Variants of a minibinder against a bacterial cytochrome c domain-containing protein

The starting design was a 63-residue, two-helix minibinder set against a bacterial cytochrome c domain-containing protein. All structures and effects on binding here are a model's predictions, presumably reasonable but not measured.

Target: MQRLNGMFGLAALGWVASFSALPAAAQALNERLQTCAACHGEDGNSKMEKIPSLAGQPEFFVLNQLVLMRENVRQVEQMMSFVKDLKDEEIQGLAQHYAGLKPMPTDETVDPALVKRGAELAQRLRCASCHGDGLEGREQMPRLARQRIDYMFEAMQAFRDNRRSGADTAMTAVIVGVSDQDLLALAHYASTK

Starting design: MSDEEEKEREEFSEDVMKPAVEAFLEFIREAKKELGGSDNEELFKELVKAFQDFLVELTMVLQ

A model of the two together, with the target as the first chain:
Amino acid sequence: MQRLNGMFGLAALGWVASFSALPAAAQALNERLQTCAACHGEDGNSKMEKIPSLAGQPEFFVLNQLVLMRENVRQVEQMMSFVKDLKDEEIQGLAQHYAGLKPMPTDETVDPALVKRGAELAQRLRCASCHGDGLEGREQMPRLARQRIDYMFEAMQAFRDNRRSGADTAMTAVIVGVSDQDLLALAHYASTK
Amino acid sequence: MSDEEEKEREEFSEDVMKPAVEAFLEFIREAKKELGGSDNEELFKELVKAFQDFLVELTMVLQ
Repeated sequence: MQRLNGMFGLAALGWVASFSALPAAAQALNERLQTCAACHGEDGNSKMEKIPSLAGQPEFFVLNQLVLMRENVRQVEQMMSFVKDLKDEEIQGLAQHYAGLKPMPTDETVDPALVKRGAELAQRLRCASCHGDGLEGREQMPRLARQRIDYMFEAMQAFRDNRRSGADTAMTAVIVGVSDQDLLALAHYASTK
Repeated sequence: MSDEEEKEREEFSEDVMKPAVEAFLEFIREAKKELGGSDNEELFKELVKAFQDFLVELTMVLQ
């Protein structure tokens, strides 16, 4: 006769919450990617004027820019409605996705004379000291290699002229006083890397 | 770039920049919690900009 003194340890605190969230999270990210691809290209290489390629951009650069735009620190009119509601996990997933894509040459016509001029100017301005020897980018410094000429030209004008909201950046200091012709030469040079 | 230089860049990114990114995201969440409201929007933007400038300086100094 006796008492069951068995303290049956309730080790049934199993995996209760994990199963239903993963498919929904993956579907949400996939829908975000399809939306981004409409402008930035299915492979992250843009064929739209002034829309940057994202293929092969550093993961941290993409994450940082998406956060700045979502928080309205960087204002890019065409992007704002698409980034406003991104969750941190979605931003991290998008950044990882584009960092893994292969950058392809721009479809723009490259001027060899501007390339030569741009190469000389990039050396004097020390572009490689931040963007890498191949202009591949690193960390929060973007890849310039294989980027669209028209995008880089307009972006550099905006940096130089303090028209880029939330831009505090070393880039403005580097290109202060650089003429439009020389900014265009830099863009042609960088695109060929 | 040698294989050793590439390895050092990867270790810097994992050991320094990844923790800095996580700190940045947590800073954003906490700042929104404390300053979320139209009257604090400009202060919030200035704090975010300052933290981004710090991350840039960190990368430039520690490479």

The binder's first helix laid Met17, Val21, Phe24, Leu25 and Ile28 along a hydrophobic patch formed by target Phe60, Leu63 and Val67. Beside it, binder Arg29 and Lys32 made salt bridges with target Asp88 and Glu71, respectively. The second helix ran from target Glu71, Asn72 and Val73 to the target loop spanning Arg138 to Met141.

The first variant combined Lys32 to Ile with Leu55 to Val, and predicted affinity decreased sharply. Lys32 had paired with target Glu71, and Leu55 had made a backbone hydrogen bond with target Gln140. The variant could not be placed reliably, and the two mutations' effects could not be separated.

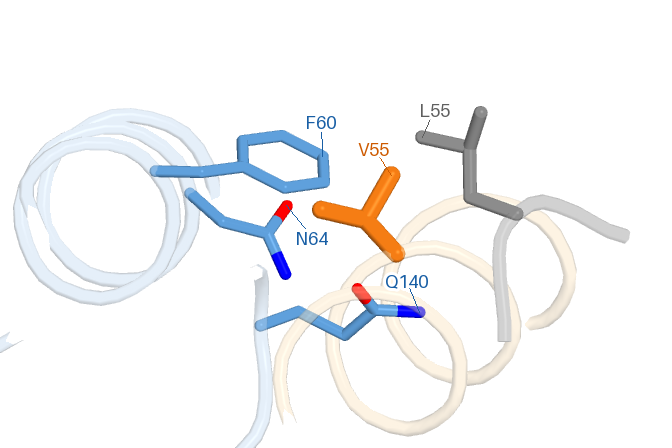
Leu55 to Val, overlaid on the earlier design's pose, with the old side chain gray, the new one orange, and target Phe60, Asn64 and Gln140 blue. In every panel, a dashed line is a polar contact in that particular model; only those that persist from model to model count as bonds in the text.

Leu25 to Lys decreased predicted affinity relative to the start. The leucine had rested against target Leu63, and the variant had no dependable pose. A charged side chain probably suited this hydrophobic patch poorly.

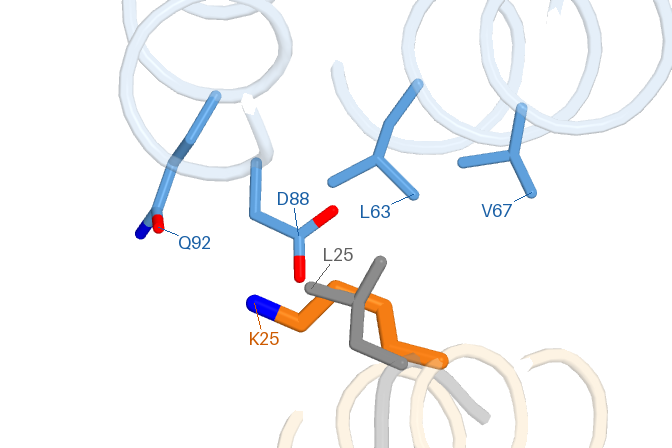
Leu25 to Lys beside target Leu63, Val67, Asp88 and Gln92.

Lys32 to Tyr, made alone, brought a large decrease in predicted affinity. The binder's placement again became uncertain. Tyrosine cannot replace the lysine's salt bridge to target Glu71, so the lost charge, perhaps along with the ring's bulk, was a likely cause.

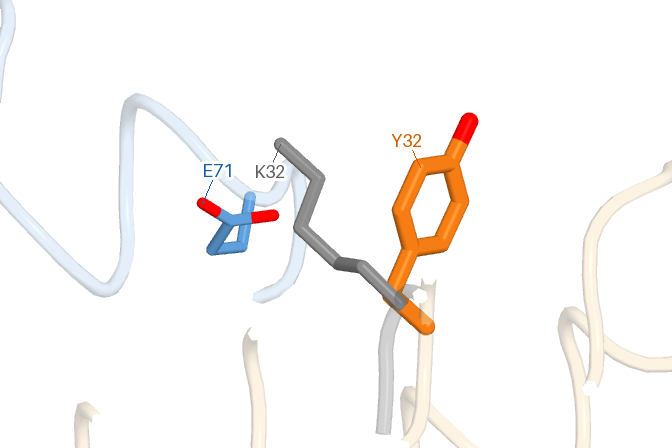
Lys32 to Tyr near target Glu71, overlaid on the earlier design's pose.

Phe12 to Asp with Phe44 to Val left predicted affinity about the same. The rings had touched target Glu139 and Glu71, respectively, and neither replacement kept a steady contact. Binder Ile28 and Lys45 also lost interactions, but binder Glu22, Leu25 and Val48 gained ones with target Gln92, Asp88 and Glu71, which may have compensated.

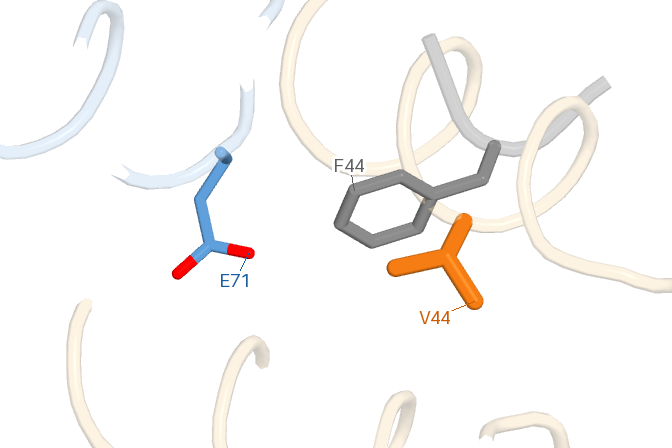
Phe44 to Val beside target Glu71.

Gln63 to Arg made no appreciable difference to predicted affinity. The glutamine had hydrogen-bonded to target Arg138; the arginine stayed against that residue but brought two positive charges together. The binder's terminus was perhaps mobile enough to tolerate this.

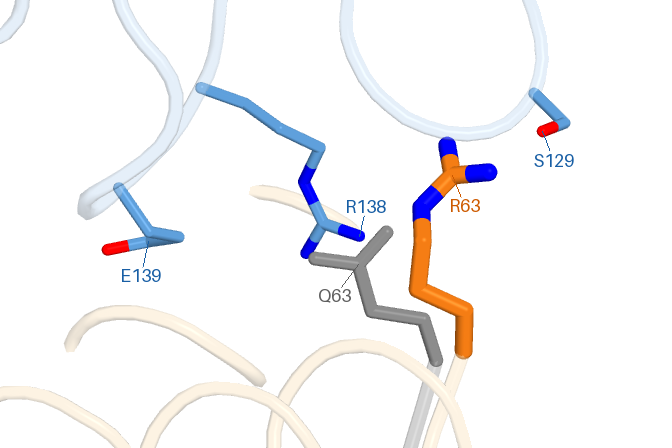
Gln63 to Arg with target Ser129, Arg138 and Glu139.

With Glu22 to Lys, predicted affinity was essentially unchanged. Neither side chain engaged the target consistently, which probably explained why reversing the charge mattered so little.

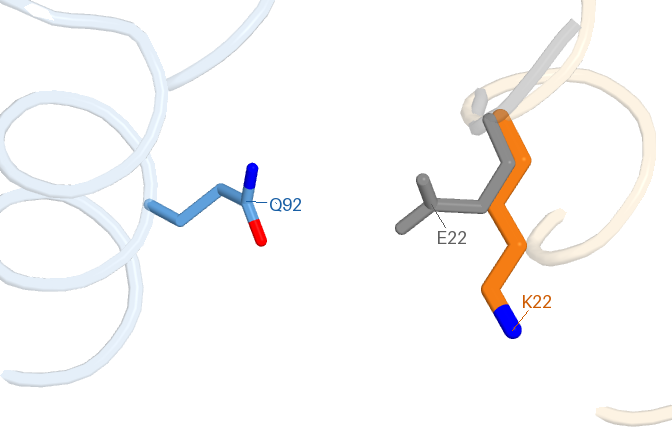
Glu22 to Lys near target Gln92.

Met17 to Tyr also held predicted affinity level. The tyrosine kept the methionine's contacts with target Phe60 and Glu139 and added a hydrogen bond to the backbone of target Gln140, while binder Phe12 came away from target Glu139. The start remained the running best.

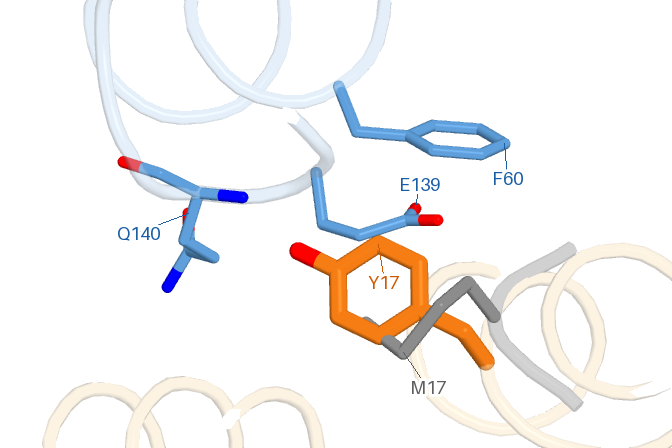
Met17 to Tyr among target Phe60, Glu139 and Gln140.

Thr59 to Ser produced a large increase in predicted affinity and was carried forward. The threonine had lain against target Glu139, Gln140 and Met141, with a hydrogen bond to Gln140. The serine touched only the latter two and bonded to the Gln140 backbone. Elsewhere, binder Ser13 gained a hydrogen bond to target Glu139 as binder Phe12 left it, and binder Lys18 and Lys49 reached target Phe60 and Gly166. Removing a methyl group while keeping the hydroxyl may have let the helix settle better against the loop.

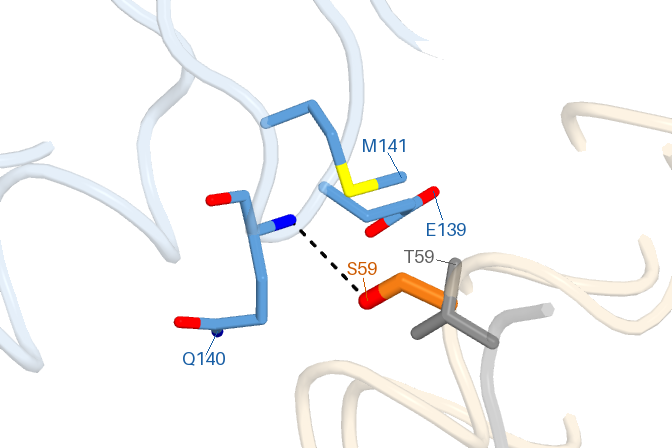
Thr59 to Ser beside target Glu139, Gln140 and Met141.

On this new running best, Lys45 to Val left predicted affinity about where it was and was not kept. The valine still touched target Val73 but gave up the lysine's contact with target Asn72, including a hydrogen bond to its backbone. Binder Lys49 also lost its bond to the backbone of target Ala167. Both bonds appeared dispensable.

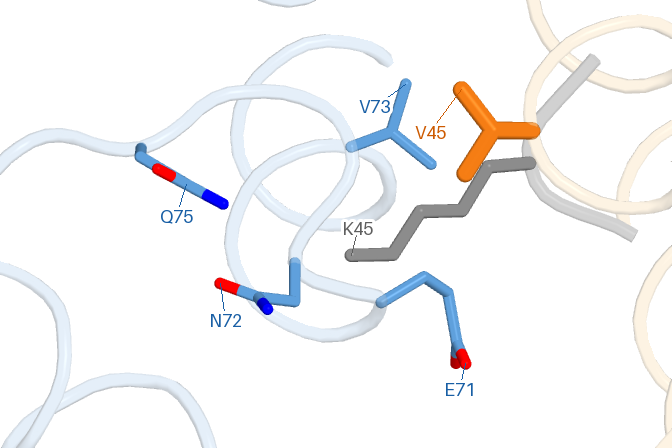
Lys45 to Val with target Glu71, Asn72, Val73 and Gln75.

Gln52 to His increased predicted affinity and joined Ser59 in the running best. Like the glutamine, the histidine hydrogen-bonded to target Asn64 and leaned on target Leu68, but it made no bond to target Gln140. Binder Val56 replaced Leu55 against that target residue, while binder Ile28 and Lys45 each lost an interaction. The more rigid ring may have fitted this partly polar site better, though the contacts did not clearly explain the gain.

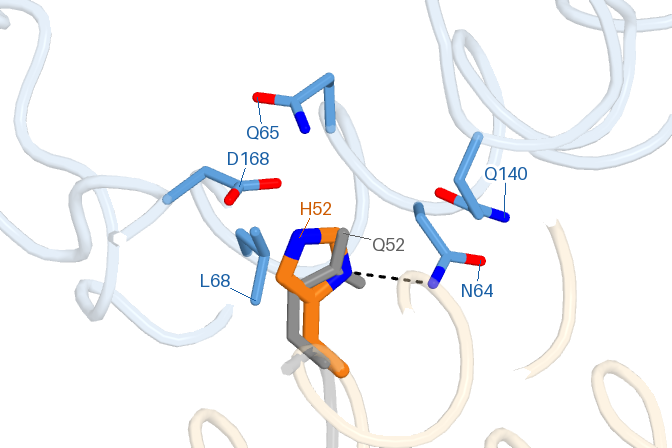
Gln52 to His among target Asn64, Gln65, Leu68, Gln140 and Asp168.

When Lys32 to Tyr was paired with Leu55 to Val, predicted affinity decreased steeply. No reliable pose emerged. In the running best, Lys32 held its salt bridge to target Glu71 despite the nearby positive charge of target Arg70, whereas Leu55 only grazed target Asn64 and Gln140. The tyrosine had been damaging alone and could plausibly account for the drop; the valine's share stayed unknown.

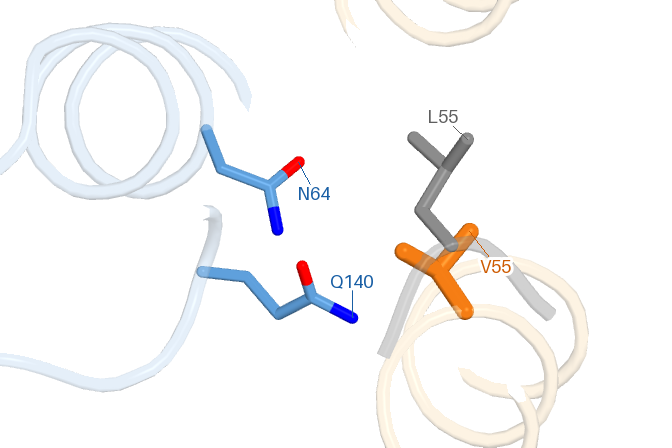
Leu55 to Val near target Asn64 and Gln140.

Ser13 to His together with Ile28 to Val increased predicted affinity, and both entered the running best. His13 kept the serine's hydrogen bond to target Glu139 and added packing against that residue and target Phe60. Val28 touched target Val67 as well as Glu71, where the isoleucine had by then reached only Glu71. Binder Lys32 also nestled against target Glu71 and no longer sat close to target Arg70. Either mutation, or both, could have supplied the gain.

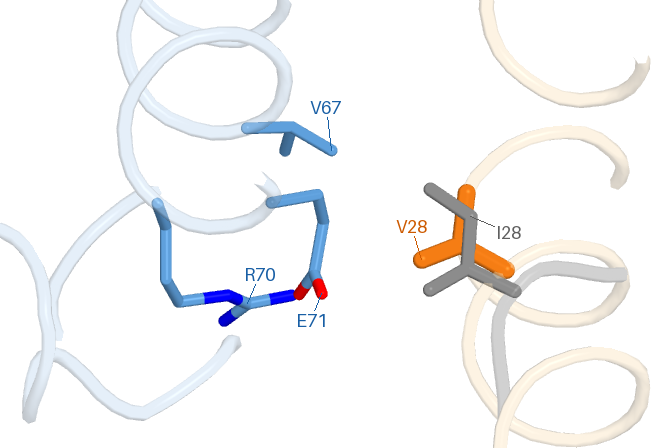
Ile28 to Val beside target Val67, Arg70 and Glu71.

Glu14 to Gln with Val21 to Asn gave much the same predicted affinity as the running best. Binder position 14 had no lasting target contact in either form. Asn21 retained the valine's contact with target Phe60 but exchanged target Leu63 for hydrogen bonds to target Asn64 and Gln140. Neither mutation was kept.

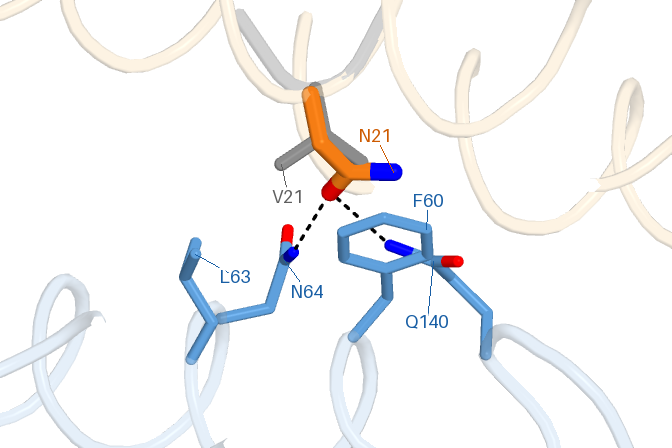
Val21 to Asn with target Phe60, Leu63, Asn64 and Gln140.

Val21 to Asn alone likewise left predicted affinity steady. The asparagine made the same exchange, and in both variants binder Ser59 lost its bond to the backbone of target Gln140. The new polar contacts may have roughly offset what was lost.

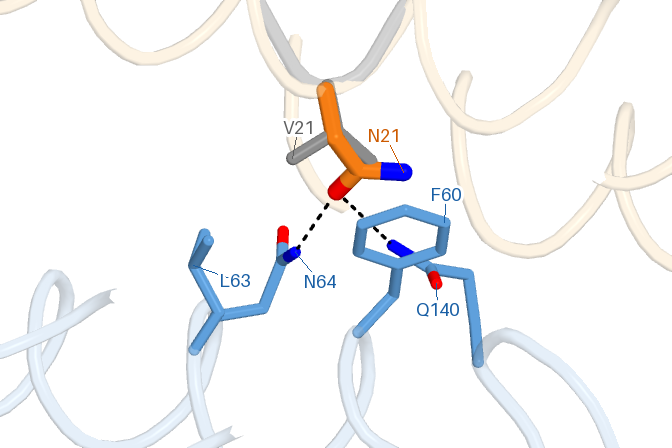
Val21 to Asn among target Phe60, Leu63, Asn64 and Gln140.

Val21 to Ile had no clear effect on predicted affinity and was not adopted. Both side chains touched target Phe60 and Leu63, so the extra carbon found no new partner.

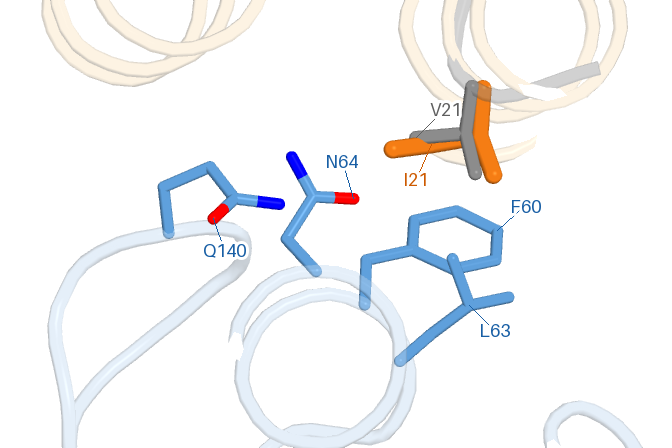
Val21 to Ile beside target Phe60, Leu63, Asn64 and Gln140.

The best design overall carried Ser13 to His, Ile28 to Val, Gln52 to His and Thr59 to Ser. Its predicted affinity was far above that of the start, and its interface was modelled with confidence.

Final design: MSDEEEKEREEFHEDVMKPAVEAFLEFVREAKKELGGSDNEELFKELVKAFHDFLVELSMVLQ

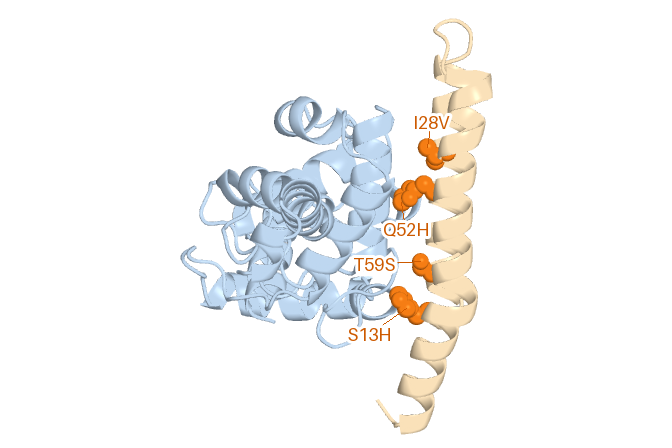
The final complex, with the target pale blue, the binder pale orange, and side chains that differ from the start as orange spheres.

Against this target, the predictions favored a largely hydrophobic face at binder positions 17, 21, 24, 25 and 28, covering target Phe60, Leu63 and Val67. Alongside it, they favored Lys32 opposite target Glu71; binder Arg29 also paired with target Asp88 but was never varied. On the second helix, they preferred histidine at 52, by target Asn64 and Leu68, and especially a small serine at 59, against the target's Gln140 loop. Binder His13 and Val28 were favored as a pair.

The substitutions tried at binder positions 12, 14, 17, 21, 22, 44, 45 and 63 mattered little, even when they added hydrogen bonds. The predictions argued against putting a lysine's charge at 25 or replacing Lys32 with a bulky, uncharged residue. Valine at 55 appeared only alongside changes to Lys32, so keeping leucine there was the cautious choice.